# Mutating an antibody Fv against polyketide cyclase/dehydrase

The target, polyketide cyclase/dehydrase: MEQATSQIPASPDAIRHALLDALSLPEWNEAFLSIDGPARPTVGTPYALRVRPGFTGTLVYTVIEPDRVEMEWDVPGFHETGSWTLGPTGRVTHAFAQTGPLATVLRPAYRGIAAVRLDRLANRLAQLTRAA

The starting Fv, numbered sequentially along each chain: VH: QVQLVQSGAEVKKPGASVKVSCKASGYLYPDDYINWVRQATGQGLEWMGWMLFALGITGYAQKFQGRVTMTRNTSISTAYMELSSLRSEDTAVYYCARAGYGDSDPESGGMDVWGQGTTVTVSS VL: QSVLTQPPSVSAAPGQKVTISCSGSSSKSGRLYVYWYQQLPGTAPKLLIYSNNKRASGIPDRFSGSKSGTSATLGITGLQTGDEADYYCGTESDSPDDAYVFGGGTKLTVL

The predicted pose of the binder on its target:
């Protein structure tokens, strides 16, 4: 299990909206090549996921709450469970755990990635603010 | 520093199969992928597929589905590409190339180490 | 299916600058990474540029890469006769069966 916490300069509502924008997850999660499915997620709905360098898999939101978003995704031999906890001032904690034989092979590459994901989320939110 | 050394030139008849080897000298990281790329004389590069060396998981290009098989023997650090039902248009130089997505690798996804190439000639 | 288009050839004199384009379609975004390879006559390809704009180890800074949308460019300044080679772009693909695609290649002649 890895985790990181960051102060993101955006409202909690804006952060949550970016996490729930499933079809745009590849814009800031570097593992994802593409994702397809409904524009608005509901708990349990499977999304078709492609992961670098060409794995095919599935992503599912498992918790959608005002201060917490959880999702799981998998490709053959690899399963990740992840959570995003939102504080009232834009403090965000991301935690994840990975299992399976492919996860064992990839573990060195994923060391510290929680902080990287938080940084990419912050950059994505900055882009969306400038575009609005 | 890894080097990839390929097996020698092959001459084959149409309908036969060829199996090219690619031996890594030095260390392959567990998350290194071996790609196979071919090039006919005077032509461009053509990607054939990748294999995750540690687990033998593969992804093949659509054009070669059903004719290509990529395998490995981890105890001797060797990858293999086998192409079946050979035709004259399969005459080409076949390259193996490493791409890694590991541990701070700045060439992640790029084919940064290439074998010397193996010439396969298919003629009657 | 993804298609990467490169000019078949470019030429320039020693000391000058050239650019080589690589353009293709993408289903939804320009987030797919582009790579550039140099192939000197009679040799295996060599990685020049990875992840759109990053130079591979040992590549001099007169080689540069950029990407805007579905279009990418390799730039070479201070051309040398030893730069005469074929140049290929390659990209990740969002096709279910093809994880990688090469452009058709560009022959650079240094006159």
């Amino acid at each position: 299990m890895e985790q990181a916490t960051s102060q993101i300069p955006a409202s909690p509502d804006a952060i949550r909206h970016a996490l729930l924008d499933a079809l745009s997850l590849p814009e800031w999660n570097e593992a994802f090549l593409s994702i397809d499915g409904p524009a608005r997620p509901t708990v349990g709905t499977p999304y078709a996921l492609r992961v670098r360098p060409g794995f095919t898999g599935t992503l599912v939101y498992t918790v959608i709450e005002p201060d917490r978003v959880e999702m799981e995704w998998d490709v053959p031999g690899f399963h990740e469970t992840g959570s995003w906890t939102l504080g009232p001032t834009g403090r965000v904690t991301h935690a994840f755990a990975q299992t399976g034989p492919l996860a064992t092979v990839l573990r060195p590459a994923y060391r510290g990635i929680a902080a990287v994901r938080l940084d990419r989320l912050a950059n994505r939110l900055a882009q969306l603010t400038r575009a609005a | 520093q890894v080097q990839l050394v390929q097996s020698g030139a092959e001459v084959k008849k149409p309908g036969a199969s060829v199996k090219v080897s690619c031996k890594a000298s030095g260390y392959l990281y567990p998350d290194d992928y071996i790609n196979w790329v071919r090039q006919a004389t005077g032509q461009g590069l053509e990607w054939m597929g990748w294999m995750l060396f540690a687990l033998g998981i593969t992804g093949y290009a659509q054009k070669f589905q059903g004719r290509v098989t990529m395998t490995r023997n981890t105890s001797i650090s060797t990858a293999y590409m086998e192409l079946s039902s050979l035709r004259s248009e399969d005459t080409a130089v076949y390259y193996c190339a490493r791409a890694g997505y590991g541990d701070s690798d700045p060439e992640s996804g790029g084919m940064d180490v290439w074998g010397q190439g193996t010439t396969v000639t298919v003629s009657s | 299916q993804s298609v990467l288009t490169q000019p078949p050839s470019v030429s320039a004199a020693p000391g000058q600058k050239v650019t080589i384009s690589c353009s293709g379609s993408s289903s939804k975004s320009g987030r797919l990474y582009v790579y550039w390879y140099q192939q000197l006559p009679g040799t295996a390809p060599k990685l020049l540029i990875y992840s759109n704009n990053k130079r591979a180890s040992g590549i001099p800074d007169r080689f540069s890469g950029s990407k805007s949308g579905t279009s990418a460019t390799l730039g070479i300044t201070g051309l040398q006769t030893g730069d005469e080679a074929d140049y290929y772009c390659g990209t990740e693909s969002d096709s279910p069966d093809d994880a990688y695609v090469f452009g058709g290649g560009t022959k650079l002649t240094v006159l």

All structures and binding effects here were predicted, and experiments might show otherwise.

## Step 1: H:glycine 102 to isoleucine, H:aspartate 103 to tryptophan, L:serine 93 to glutamine

In the heavy chain's CDR-H3, H:Gly102 grazed Ala109 (target residues carry no prefix) and H:Asp103 had no steady partner. In the light chain's CDR-L3, the L:Ser93 backbone hydrogen-bonded to Arg50.

The predicted effect was stronger binding, and this became the running best. H:Trp103 nestled among Ala31, Val51, Phe55, Trp73, Phe78, Leu106 and Tyr110 and hydrogen-bonded to the Arg52 backbone, while H:Ile102 and L:Gln93 made only glancing contacts. Filling that hydrophobic pocket probably helped, though no mutation was tested alone.

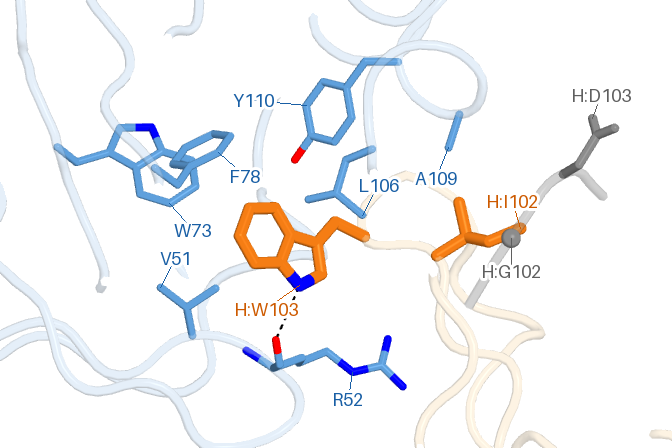
H:Trp103 and H:Ile102 (orange) with the superposed old residues (gray) and target Val51, Arg52, Trp73 and Tyr110 (blue). Here and below, any dashes link polar atoms that lie close in one sampled model; a bond that most other predictions lack is treated as absent in the text.

## Step 2: L:glutamate 92 to aspartate, L:serine 95 to proline

In CDR-L3, L:Glu92 formed a salt bridge with Arg52 and L:Ser95 brushed Arg50.

With these mutations, the complex was predicted to form far less readily. L:Asp92 kept the bridge and L:Pro95 rested against Arg50, so the contacts did not explain the loss. The shorter acid or rigid proline may have strained the loop.

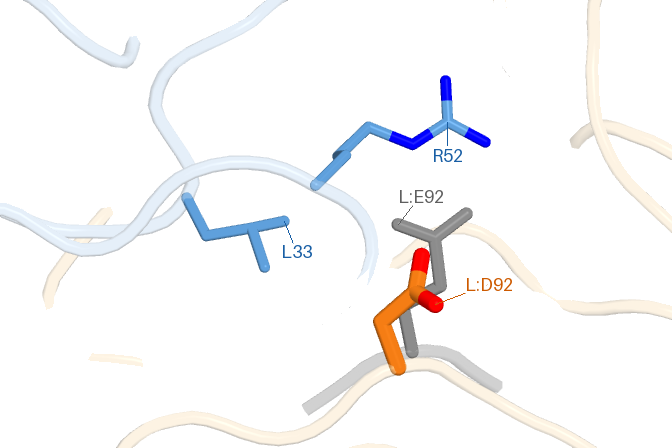
L:Glutamate 92 to aspartate, with Leu33 and Arg52.

## Step 3: H:aspartate 31 to asparagine, H:serine 104 to lysine

H:Asp31 in CDR-H1 skimmed Val105 and Leu106. H:Ser104 touched Ile113 and hydrogen-bonded to Ala109 and Arg120.

Predicted affinity rose, and both mutations joined the running best. H:Asn31 remained peripheral, while H:Lys104 lay along Ile113 and Val116 and bonded to the Arg111 backbone. Lysine's long aliphatic stem and polar tip plausibly suited that surface, though removing a charge beside Val105 may also have helped.

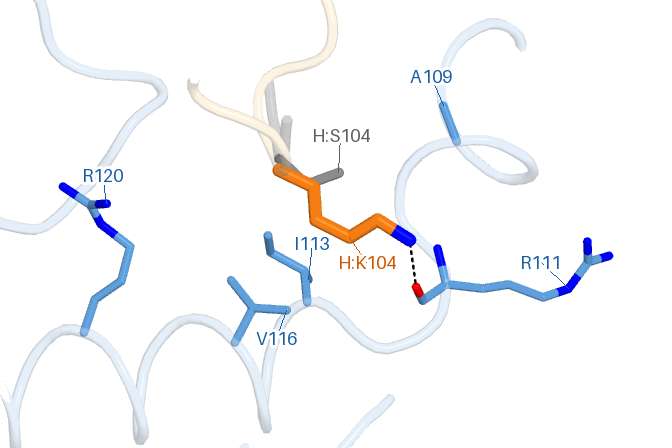
H:Serine 104 to lysine, with Arg111, Ile113 and Val116.

## Step 4: H:proline 30 to threonine, H:tryptophan 50 to threonine

H:Pro30 in CDR-H1 leaned on Val105, and H:Trp50 in CDR-H2 covered Pro53, Gly54 and Phe55.

Once both were threonine, the Fv was predicted to bind far more loosely. No reliable pose emerged, leaving the new contacts unknown. Small, polar threonine was probably a poor substitute for the broad indole, although losing the proline could also have mattered.

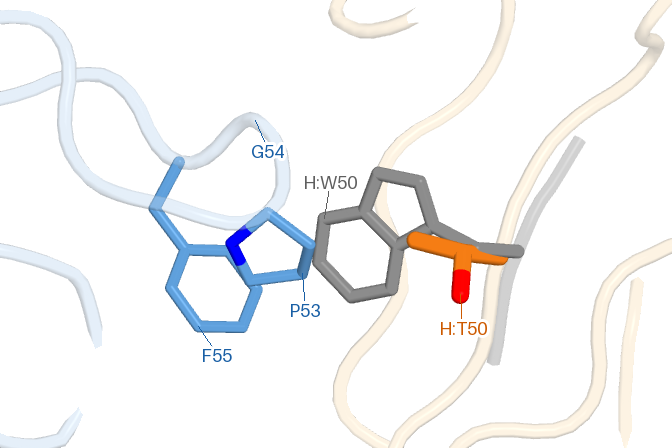
H:Tryptophan 50 to threonine, with Pro53, Gly54 and Phe55.

## Step 5: H:tyrosine 101 to tryptophan, H:tryptophan 103 to isoleucine, H:lysine 104 to leucine

Within CDR-H3, H:Tyr101 sat on Pro53, H:Trp103 filled the pocket and H:Lys104 bonded to Arg111.

Following these mutations, the modelled complex was less stable. H:Trp101 met Leu106, H:Ile103 reached only Ala109, and H:Leu104 took over part of the pocket. The loop apparently rearranged, giving up the Arg111 bond for incomplete hydrophobic packing.

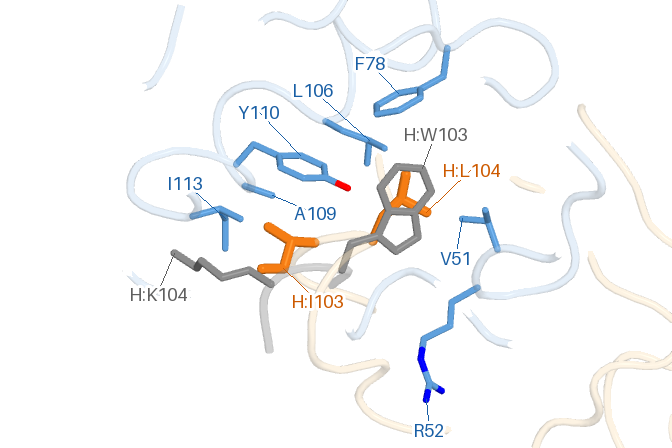
H:Tryptophan 103 to isoleucine and H:lysine 104 to leucine, with Phe78, Leu106, Ala109 and Tyr110.

## Step 6: H:proline 106 to tyrosine, L:arginine 31 to threonine, L:glutamine 93 to isoleucine

H:Pro106 in CDR-H3 touched Glu30. L:Arg31 in CDR-L1 lay across Pro26 and Glu27, near the like-charged Arg120, and L:Gln93 grazed Leu33 and Arg50.

The expected effect was weaker binding. H:Tyr106 added Val116 and Arg120, L:Thr31 added a bond to the Leu33 backbone, and L:Ile93 lost contact. Little there explained the decline; perhaps the proline had been shaping CDR-H3.

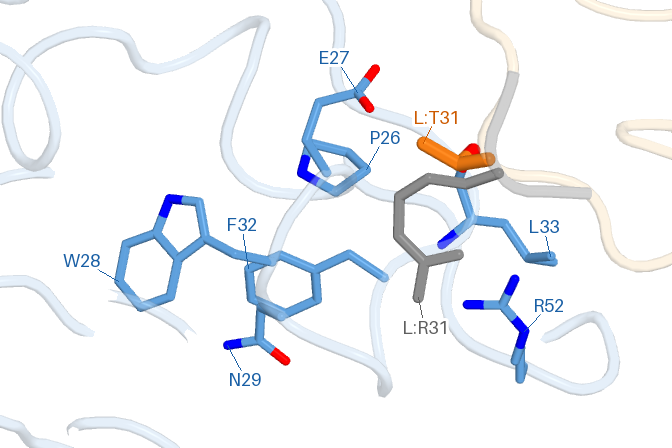
L:Arginine 31 to threonine, with Pro26, Glu27, Leu33 and Arg52.

## Step 7: H:tryptophan 103 to proline, L:arginine 31 to glycine, L:tyrosine 33 to aspartate

H:Trp103 occupied the pocket and L:Arg31 covered Pro26 and Glu27. L:Tyr33, also in CDR-L1, pressed against Arg52 and hydrogen-bonded to Glu30.

The mutated Fv was predicted to form its complex much less readily. H:Pro103 lay against Ala109, Tyr110 and Ile113, L:Gly31 kept only a backbone bond to Arg52, and L:Asp33 formed a salt bridge with that arginine. An ion pair presumably could not repay the packing of three large side chains.

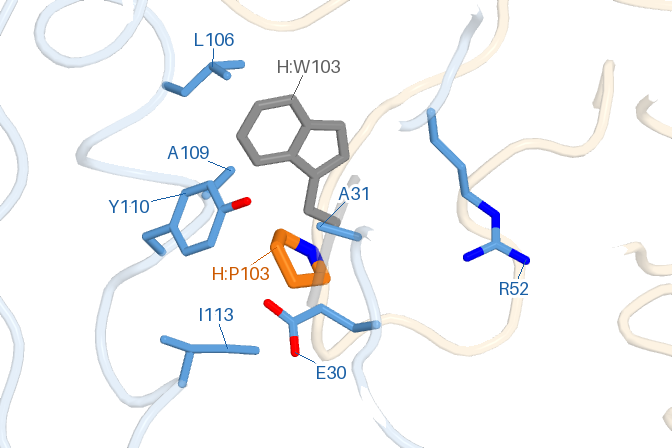
H:Tryptophan 103 to proline, with Ala109, Tyr110 and Ile113.

## Step 8: L:serine 29 to arginine, L:tyrosine 33 to aspartate

In CDR-L1, L:Ser29 lightly touched Pro26, Glu27 and Leu33, while L:Tyr33 engaged Glu30 and Arg52.

With this pair, computed affinity fell. L:Arg29 reached Leu23 and bonded to Ser24, and L:Asp33 again paired with Arg52, but L:Arg31 lost its backbone bond there. Arg52 may have preferred a ring to a second acid beside L:Glu92, though the aspartate was never tested alone.

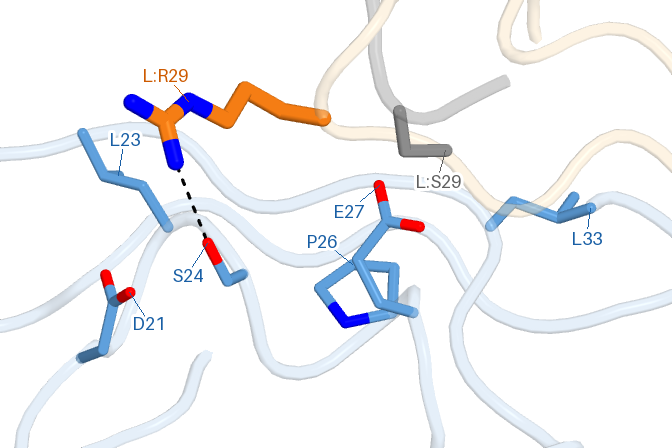
L:Serine 29 to arginine, with Leu23, Ser24 and Pro26.

## Step 9: H:asparagine 31 to serine, L:glycine 30 to serine, L:serine 95 to glutamate

H:Asn31 skimmed Val105 and Leu106, L:Gly30 brushed Glu27, and the L:Ser95 backbone bonded to Arg50.

This variant was predicted to bind about as before, so the running best remained that of step 3. H:Ser31 stayed marginal, L:Ser30 hydrogen-bonded to Glu27 and L:Glu95 kept the backbone bond. Peripheral and main-chain contacts probably depended little on these side chains.

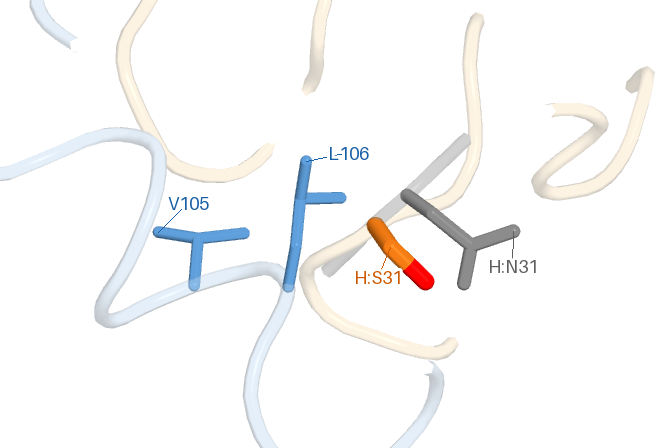
H:Asparagine 31 to serine, with Val105 and Leu106.

## Step 10: H:leucine 52 to valine, H:isoleucine 102 to tryptophan, L:proline 96 to glutamate

All three made faint contacts: H:Leu52 in CDR-H2 with Leu102, H:Ile102 with Ala109, and L:Pro96 in CDR-L3 with Arg50 and Thr56.

Following the mutations, the predicted complex was far less stable. H:Trp102 settled against Ala109, while H:Val52 grazed Phe55 and L:Glu96 grazed Arg50 without a salt bridge. The contacts offered no clear cause; crowding in CDR-H3 or a loosened CDR-L3 was possible.

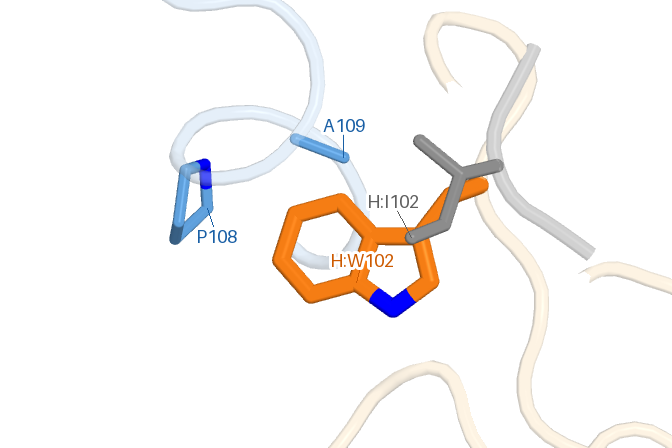
H:Isoleucine 102 to tryptophan, with Pro108 and Ala109.

## Step 11: H:tryptophan 50 to valine, H:isoleucine 57 to phenylalanine

In CDR-H2, H:Trp50 spanned Pro53 through Phe55, and H:Ile57 just reached Phe55 and Pro76.

The computed effect was much weaker binding. H:Phe57 packed against Phe55, Pro76, Gly77 and Leu102, but H:Val50 retained only Pro53, and H:Trp103 lost Phe55. Extra packing nearby apparently could not replace the indole.

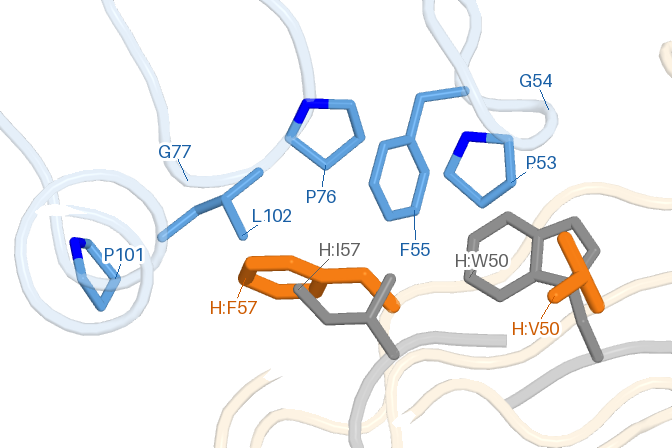
H:Tryptophan 50 to valine and H:isoleucine 57 to phenylalanine, with Pro53, Phe55, Pro76 and Leu102.

## Step 12: H:tryptophan 50 to phenylalanine, L:arginine 31 to tyrosine, L:leucine 32 to methionine

H:Trp50 covered Pro53 through Phe55, L:Arg31 met Pro26, Glu27 and Arg52, and L:Leu32 rested on target Leu33.

With these mutations, the complex was expected to form far less readily. H:Phe50 kept the same partners, L:Tyr31 traded the Arg52 bond for one to the Trp28 backbone, and L:Met32 disengaged. The smaller ring, the disturbed CDR-L1 or both could have been responsible.

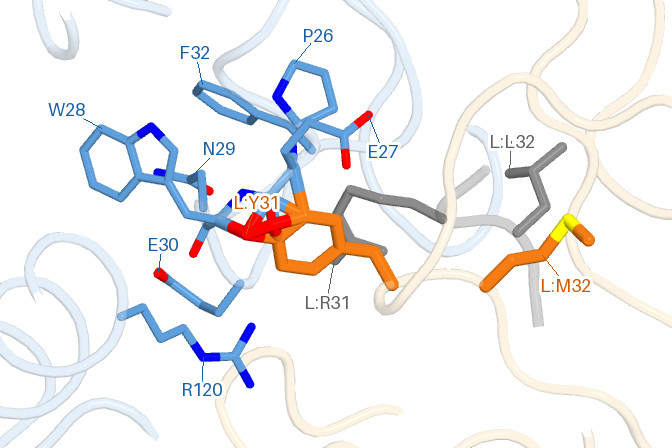
L:Arginine 31 to tyrosine and L:leucine 32 to methionine, with Pro26, Glu27 and Trp28.

## Step 13: H:tyrosine 33 to threonine, H:tryptophan 103 to histidine, H:lysine 104 to asparagine

H:Tyr33 in CDR-H1 lay against Pro53 and Phe55, H:Trp103 filled the pocket, and H:Lys104 reached Arg111, Ile113 and Val116.

Modelled affinity fell for the Fv carrying all three. H:Thr33 lost contact, H:His103 touched only Ala31, Arg52 and Tyr110, and H:Asn104 gave up Arg111. Despite new hydrogen bonds to Tyr110 and Arg120, these smaller polar residues probably buried too little hydrophobic surface.

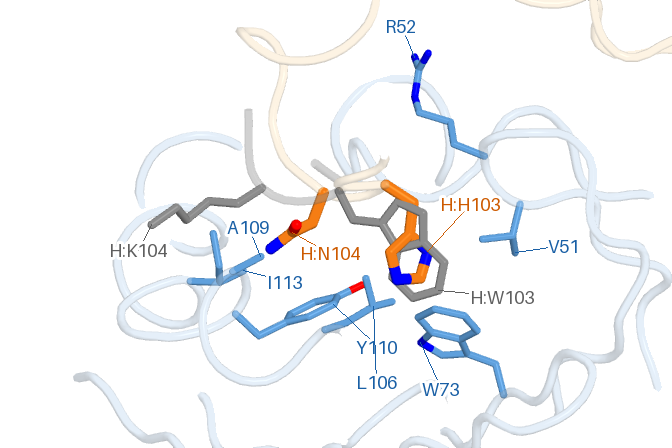
H:Tryptophan 103 to histidine and H:lysine 104 to asparagine, with Arg52, Tyr110 and Ile113.

## Step 14: H:tyrosine 33 to phenylalanine, H:isoleucine 102 to glycine, H:tryptophan 103 to isoleucine

H:Tyr33 contacted Pro53 and Phe55, H:Ile102 grazed Ala109, and H:Trp103 held the pocket and the Arg52 backbone.

Once mutated, the Fv was predicted to bind more tightly, and it became the running best. H:Phe33 kept both partners and H:Gly102 brushed Arg52. H:Ile103 packed against Glu30, Arg52, Ala109, Tyr110 and Ile113, its backbone bonding to Arg120, while H:Tyr101 took over the Arg52 backbone bond.

The same isoleucine had been in the losing set of step 5. Here, a flexible glycine and the retained H:Tyr101 and H:Lys104 may have let the loop seat differently, though no single mutation could be credited.

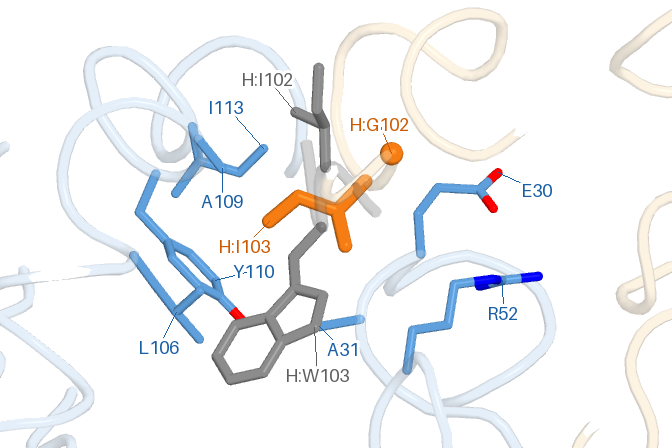
H:Isoleucine 102 to glycine and H:tryptophan 103 to isoleucine, with Glu30, Arg52, Tyr110 and Ile113.

## The mutations carried forward

Step 14 gave the overall best, predicted to bind far better than the start. It carried H:Asn31, H:Phe33, H:Ile103, H:Lys104 and L:Gln93, with H:Gly102 restored.

The final Fv: VH: QVQLVQSGAEVKKPGASVKVSCKASGYLYPNDFINWVRQATGQGLEWMGWMLFALGITGYAQKFQGRVTMTRNTSISTAYMELSSLRSEDTAVYYCARAGYGIKDPESGGMDVWGQGTTVTVSS VL: QSVLTQPPSVSAAPGQKVTISCSGSSSKSGRLYVYWYQQLPGTAPKLLIYSNNKRASGIPDRFSGSKSGTSATLGITGLQTGDEADYYCGTEQDSPDDAYVFGGGTKLTVL

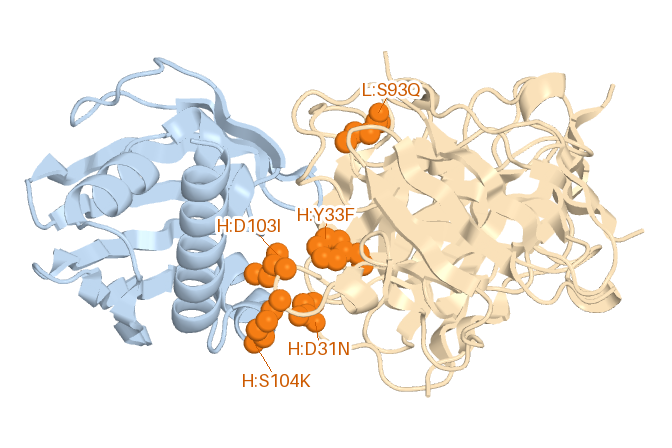
The final complex, with the target pale blue, the binder pale orange and side chains differing from the start as orange spheres.

The predictions favored aromatic cover for Pro53 and Phe55, from H:Trp50 and a ring at H:33, with H:Leu52 and H:Leu55 against Val105. In CDR-H3 they favored H:Tyr101, a hydrophobic H:103 matched to its neighbors, and H:Lys104 reaching past Ile113 to the Arg111 backbone. The favored light chain held Arg52 through the L:Glu92 carboxylate, the L:Tyr33 ring and the L:Arg31 backbone.

Although mutations always came in groups, the predictions argued against shrinking H:Trp50, placing aspartate at L:33, or putting proline or a smaller polar residue at H:103. New salt bridges and hydrogen bonds generally did not make up for lost packing.